The target is a protein of the MoaD/ThiS family, small sulfur carriers with a ubiquitin-like fold. Its binding site spans several strands and the adjoining loops.

Target sequence: MQWQVTIDDDVQKIDLPKGSTASDLVNRLKLHPDGLLVVTDEEKMRPIPLISKLPDMPIRIILVASGG

The starting design is a helical, 80-residue minibinder: SSSLRRRLKEVARIALSYFDEDDRAAFEELIDRLLNEASDGVVNSIFKRLARAVTDAEEAGGGFDASAVRREIIEELRRD

Predicted complex (target, then binder):
């Protein structure tokens, strides 16, 4: 199953097994989970807990600690 | 920087849903002040605080302490 994942202006398509969690996505992207938020990529963004199954829709990751 | 302020706006919109309806306009006004008046250091500090609060509320089920978050933003703006 494929998700569209946006980080800032970078859009990627990521293949993960059906039922994959937000943590699985973060690990696949080799990102540090305590330095980001995983949210739905829609007008009213909703946080997706790391243990929760990814919804079938576009995903956005907001980087918290990337200051430089 | 514009990227940092954009990310603060995004996190603030997420956090807004945790405020009682009566407090949302006041919170939005504080965020506007932060975005327009505060230094990058203060903006980054508040951004990290908001992001942490949202993450904790969603993962731990521990709730969002809107009063504490609002008070901390006000304190940071006064120090700046």

All structures and outcomes here come from computation, and none from measurement. Substitutions are always in the binder, and each mutant is made from and compared with the reference, the best design so far.

## Lys48→Arg

Lys48, in helix 3, rests against target Val64. What does Lys48→Arg do?

Prediction: The mutant ranks about level. Arginine keeps both the contact and the positive charge. The starting design remains the reference.

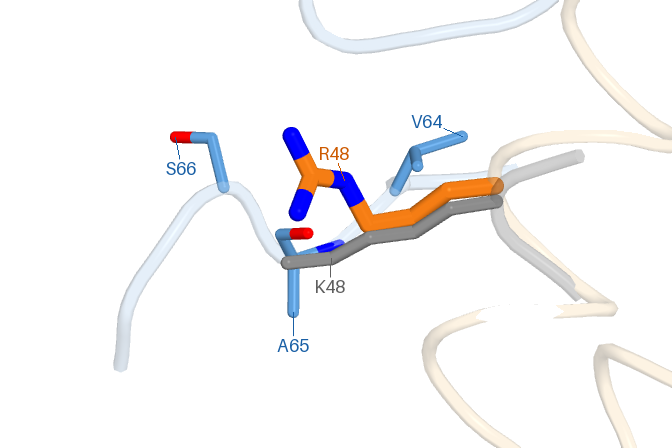
Lys48→Arg near target Val64, with the old side chain gray, the new one orange and target residues blue. Only one of the repeated predictions is pictured each time, with dashes for its possible hydrogen bonds; the text goes by what most predictions agree on, which may be fewer bonds.

## Positions 7, 51, 58 and 59

In helix 1, Arg7 touches target Ile62 and hydrogen-bonds to Leu63's backbone. In helix 3, Ala51, Glu58 and Glu59 meet target Val64, Pro47 and, faintly, Leu50, respectively. How do Arg7→Lys, Ala51→Leu, Glu58→Arg and Glu59→Phe fare together?

Prediction: The mutant ranks worse and is dropped. It has no reliable modelled placement, so the cause is unclear.

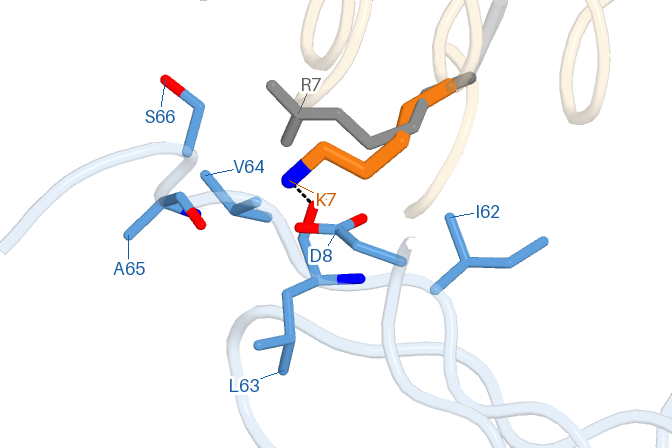
Arg7→Lys beside target Asp8, Ile62 and Leu63.

## Tyr18→Asp

Tyr18, in helix 1, has no lasting target contact. Does Tyr18→Asp matter?

Prediction: A weaker binder is expected, its docking uncertain. Contacts do not explain this, though the ring may support the binder's own fold. Tyr18 stays.

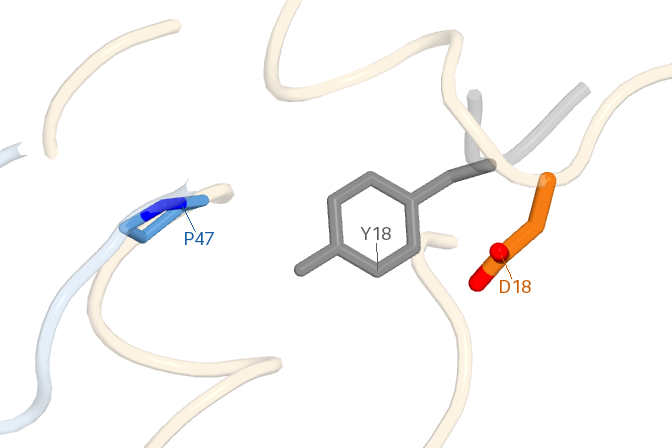
Tyr18→Asp, overlaid on the reference's pose, near target Pro47.

## Thr55→Gln

Thr55, in helix 3, grazes target Leu36 and Leu37. What comes of Thr55→Gln?

Prediction: The ranking hardly moves, and the reference stands. The longer glutamine hydrogen-bonds to the target's Leu36 backbone and packs against Leu37, to no evident benefit.

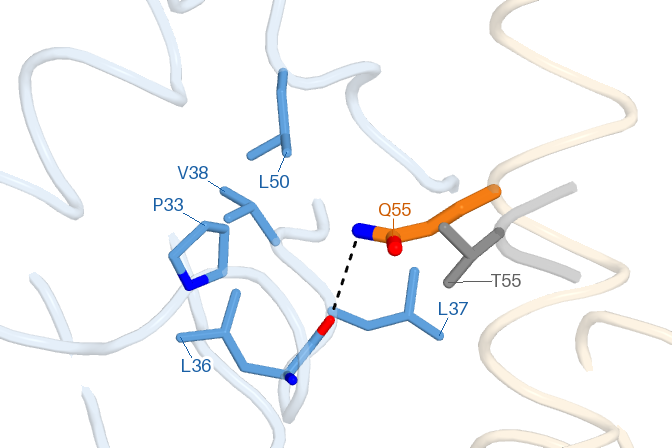
Thr55→Gln beside target Leu36 and Leu37.

## Positions 7, 14, 48 and 52

Arg7 meets target Ile62 and Leu63, and Ile14, also in helix 1, covers target Met45 and Pro47. Lys48 touches target Val64, while Arg52 brushes target Asp34. What follows from Arg7→Asn, Ile14→Met, Lys48→Phe and Arg52→Val?

Prediction: This combination ranks worse and is discarded. No dependable pose emerges, and no single substitution can be blamed.

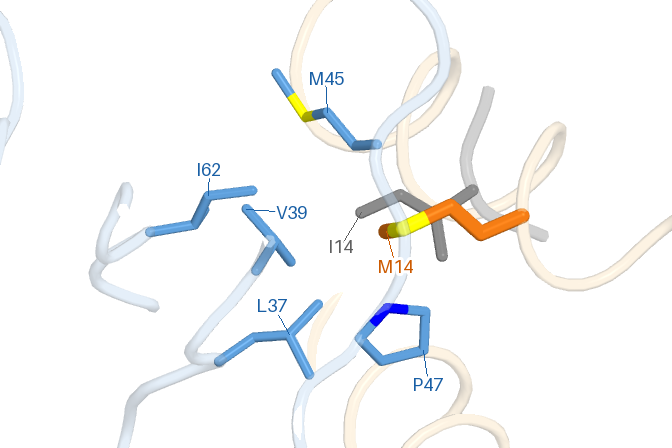
Ile14→Met near target Val39, Met45 and Pro47.

## Glu10→Leu

Glu10, in helix 1, lies against target Met45. How does Glu10→Leu compare?

Prediction: It ranks better and becomes the reference. Leucine reaches target Met45, Arg60 and Ile62, while binder Arg13 gains contact with Met45 and binder Glu58 with target Pro49. This largely nonpolar patch probably prefers hydrocarbon to a carboxylate.

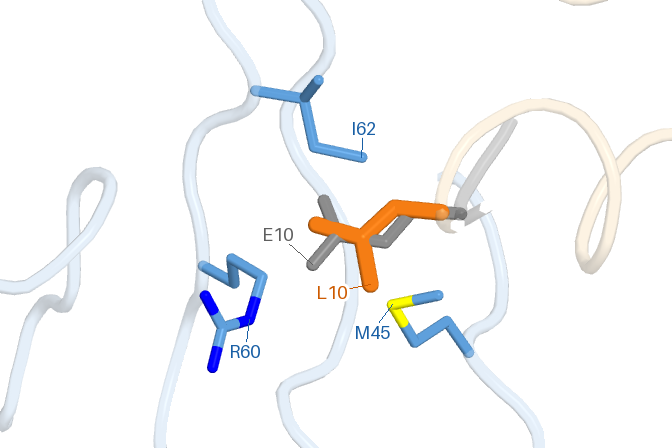
Glu10→Leu among target Met45, Arg60 and Ile62.

## Glu58→Val

Glu58 now sits on target Pro47 and Pro49. What happens with Glu58→Val?

Prediction: A much stronger binder is expected, and Val58 is carried forward. Valine touches the same prolines, and binder Glu59 now packs against target Pro49 and Leu50, hydrogen-bonding to the latter's backbone. A compact, uncharged side chain likely suits the proline rings and lets the helix settle closer.

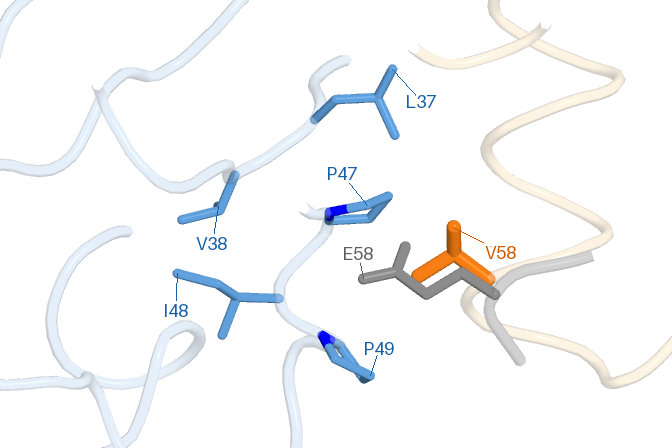
Glu58→Val against target Pro47 and Pro49.

## Positions 3, 47 and 52

Ser3, in helix 1, skims target Asp8. In helix 3, Phe47 covers target Ile62 and Val64, and Arg52 has no regular partner. Where do Ser3→Lys, Phe47→Tyr and Arg52→His lead?

Prediction: The mutant ranks worse, so the reference holds. Lys3 packs against target Asp8, and His52 stays unpaired. Tyr47 leaves target Ile62 and hydrogen-bonds to Leu63's backbone, a bond binder Arg7 loses. That exchange may be unfavorable, but it is not tested alone.

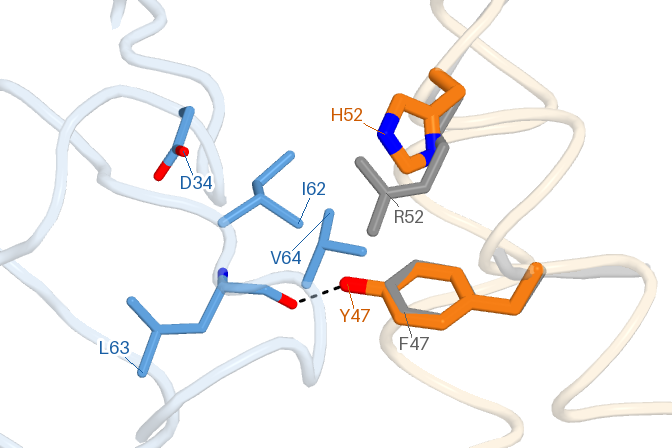
Phe47→Tyr and Arg52→His with target Asp34, Ile62, Leu63 and Val64.

## Positions 3, 17 and 55

Ser3 lightly touches target Asp8, Ser17 in helix 1 is unengaged, and Thr55 grazes target Leu36 and Leu37. What about Ser3→Arg, Ser17→Asp and Thr55→Gln?

Prediction: The trio ranks better and enters the reference. Arg3 packs against target Asp8, Asp17 forms a salt bridge with target Lys44, and Gln55 repeats its earlier contacts, although binder Arg7 loses its backbone bond. Since Gln55 alone made little difference earlier, the complementary charges may be responsible.

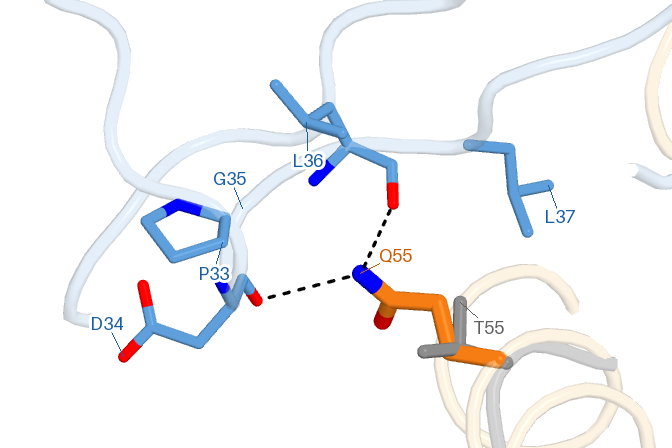
Thr55→Gln beside target Asp34, Leu36 and Leu37.

## Arg13→Lys

Arg13, in helix 1, hydrogen-bonds to the backbone of target Glu43. Does Arg13→Lys change things?

Prediction: The two rank alike, and Arg13 stays. Lysine keeps that bond, adds a salt bridge to Glu43 and touches target Met45. Exposed charge pairs often yield little because water competes for them.

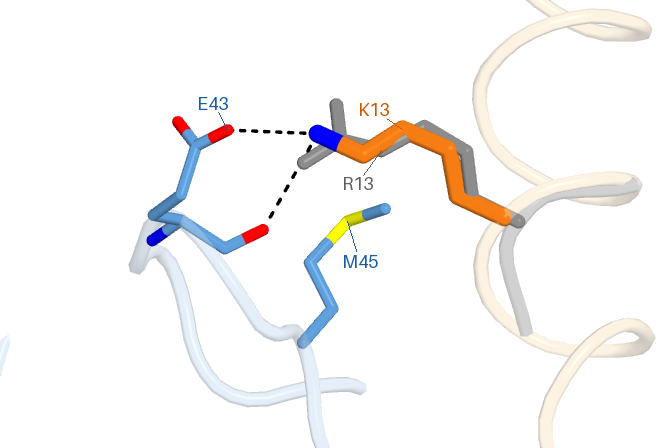
Arg13→Lys near target Glu43 and Met45.

## Positions 6, 10, 11 and 59

In helix 1, Arg6 forms a salt bridge with target Asp9, Leu10 covers target Met45 and Ile62, and Val11 also touches Ile62. Glu59 holds target Pro49 and Leu50. How do Arg6→Ser, Leu10→Ala, Val11→Ile and Glu59→Ile perform?

Prediction: A far weaker binder is expected, and the set is dropped. The model cannot place it convincingly. Removing a charge pair and nonpolar bulk together is a plausible cause.

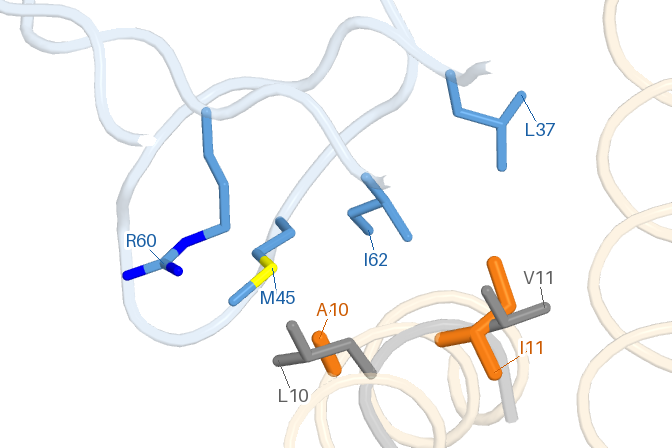
Leu10→Ala and Val11→Ile facing target Met45, Arg60 and Ile62.

## Ala66→Gly

Ala66, in helix 4, makes no consistent target contact. What is the effect of Ala66→Gly?

Prediction: The rank is essentially unchanged, and Ala66 stays. Glycine is likewise clear of the interface.

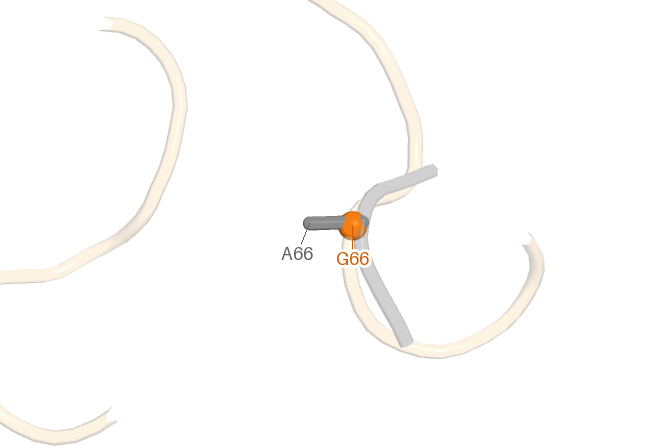
Ala66→Gly, with no target residue near enough to draw.

## Positions 13, 49 and 72

Arg13 bonds to target Glu43's backbone, while Arg49 in helix 3 and Glu72 in helix 4 lack steady partners. What do Arg13→Glu, Arg49→Val and Glu72→Ala bring?

Prediction: They rank on a par with the reference and are not kept. Glu13 only brushes target Met45, the other two remain unengaged, and binder Leu10 picks up target Arg60. The bond to Glu43 seems dispensable.

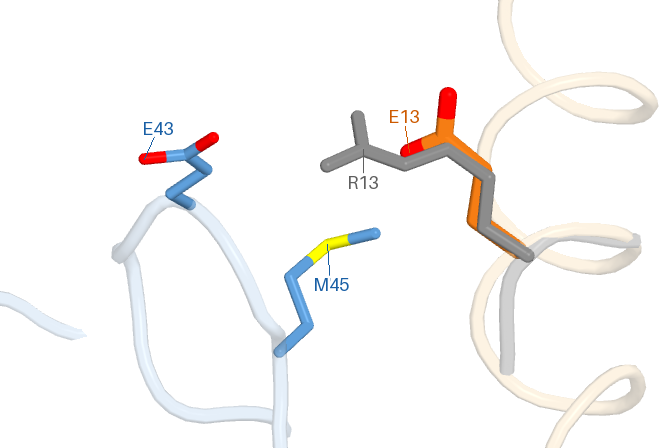
Arg13→Glu near target Glu43 and Met45.

## Positions 11, 14, 48 and 51

Val11 touches target Ile62, and Ile14 covers target Met45 and Pro47. Ala51 rests on target Val64, which Lys48 now only grazes. How do Val11→Ala, Ile14→Val, Lys48→Arg and Ala51→Val compare?

Prediction: The mutant ranks better and becomes the reference. Ala11 nearly leaves target Ile62, but Val14 adds target Val39, Val51 adds target Leu37, and Arg48 packs against Val64. Binder Leu10 and Val54 gain target Arg60 and Pro47, respectively, while binder Gln55 loses Leu37. Trimming helix 1 while filling out helix 3 may improve the fit.

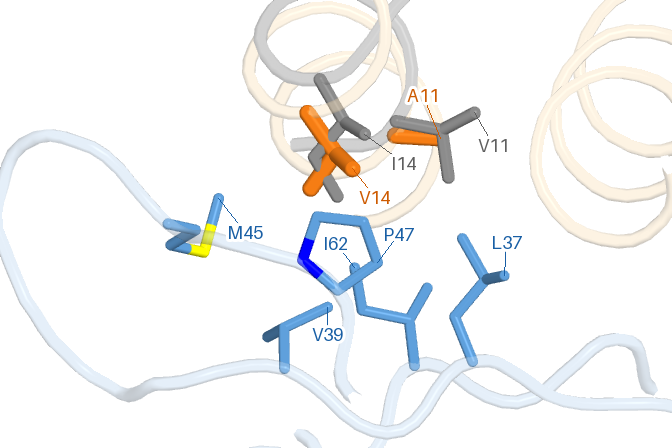
Ile14→Val and Val11→Ala facing target Val39, Met45, Pro47 and Ile62.

## Positions 1, 3, 47 and 55

Ser1, at the binder's tip, hydrogen-bonds to target Gly68, and Arg3 touches target Asp8 and Gly68. Phe47 covers target Ile62, Leu63 and Val64, and Gln55 bonds to the target backbone at Asp34 and Leu36. What results from Ser1→His, Arg3→Ser, Phe47→Tyr and Gln55→Glu?

Prediction: The mutant ranks far worse and is set aside. His1 and Ser3 disengage, Tyr47 again trades target Ile62 for a bond to Leu63, and binder Val54 loses target Pro47. Glu55 bonds to target Gly35's backbone but sits near the negative Asp34. Repulsion and lost packing probably combine.

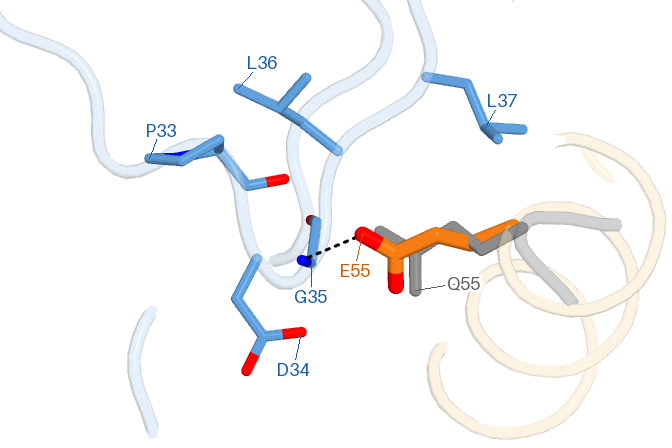
Gln55→Glu beside target Asp34, Gly35 and Leu36.

## Positions 3, 4, 10 and 47

Arg3 touches target Asp8 and Gly68, and Leu4 skims Gly68. Leu10 covers target Met45, Arg60 and Ile62, while Phe47 spans target Ile62 to Val64. What do Arg3→Tyr, Leu4→Met, Leu10→Lys and Phe47→His do?

Prediction: The ranking is about the same, and the reference stands. Tyr3 keeps target Asp8, Met4 disengages, and His47 bonds to target Leu63's backbone while retaining Val64. Lys10 preserves leucine's contacts, presumably through its hydrocarbon stem, despite the like charge of target Arg60. Binder Val51 and Gln55 gain packing against target Leu36 and Asp34, respectively, perhaps offsetting any cost.

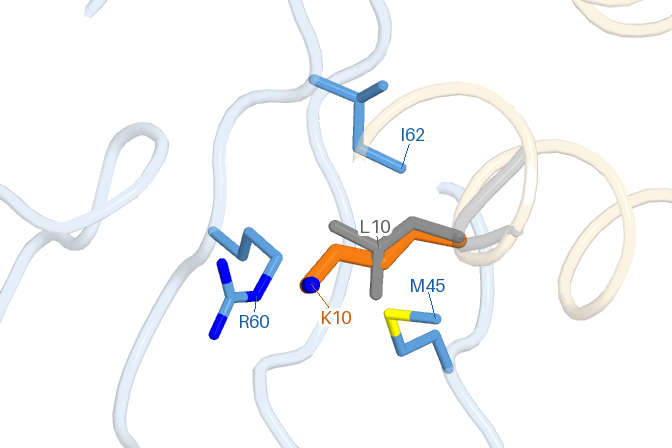
Leu10→Lys among target Met45, Arg60 and Ile62.

## What the target wants

The best design carries Ser3→Arg, Glu10→Leu, Val11→Ala, Ile14→Val, Ser17→Asp, Lys48→Arg, Ala51→Val, Thr55→Gln and Glu58→Val. It ranks far better than the start, with a confidently modelled interface.

Its sequence: SSRLRRRLKLAARVALDYFDEDDRAAFEELIDRLLNEASDGVVNSIFRRLVRAVQDAVEAGGGFDASAVRREIIEELRRD

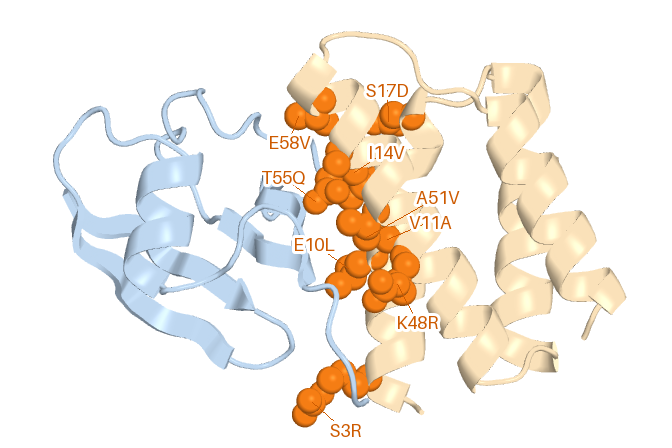
The final complex, with the target pale blue, the binder pale orange and side chains that differ from the start as orange spheres.

The predictions favor a nonpolar center on helices 1 and 3. The clearest evidence is for binder Val58 against target Pro47 and Pro49, and binder Leu10 against target Met45 and Ile62. Binder valines at 14, 51 and 54 cover target Leu37, Val39, Pro47 and Val64, with Phe47 over target Ile62 to Val64.

At the rim, the favored design matches charges: binder Arg3, Arg6 and Arg7 face target Asp8 and Asp9, and binder Asp17 faces target Lys44. Binder Gln55 and Glu59 bond to the target's backbone, while position 13 tolerates either charge.

The predictions argue against glutamate at binder positions 10 and 58, and aspartate at 18. Less certainly, since these appear only in combinations, they disfavor tyrosine at 47, glutamate at 55 and replacing Arg7.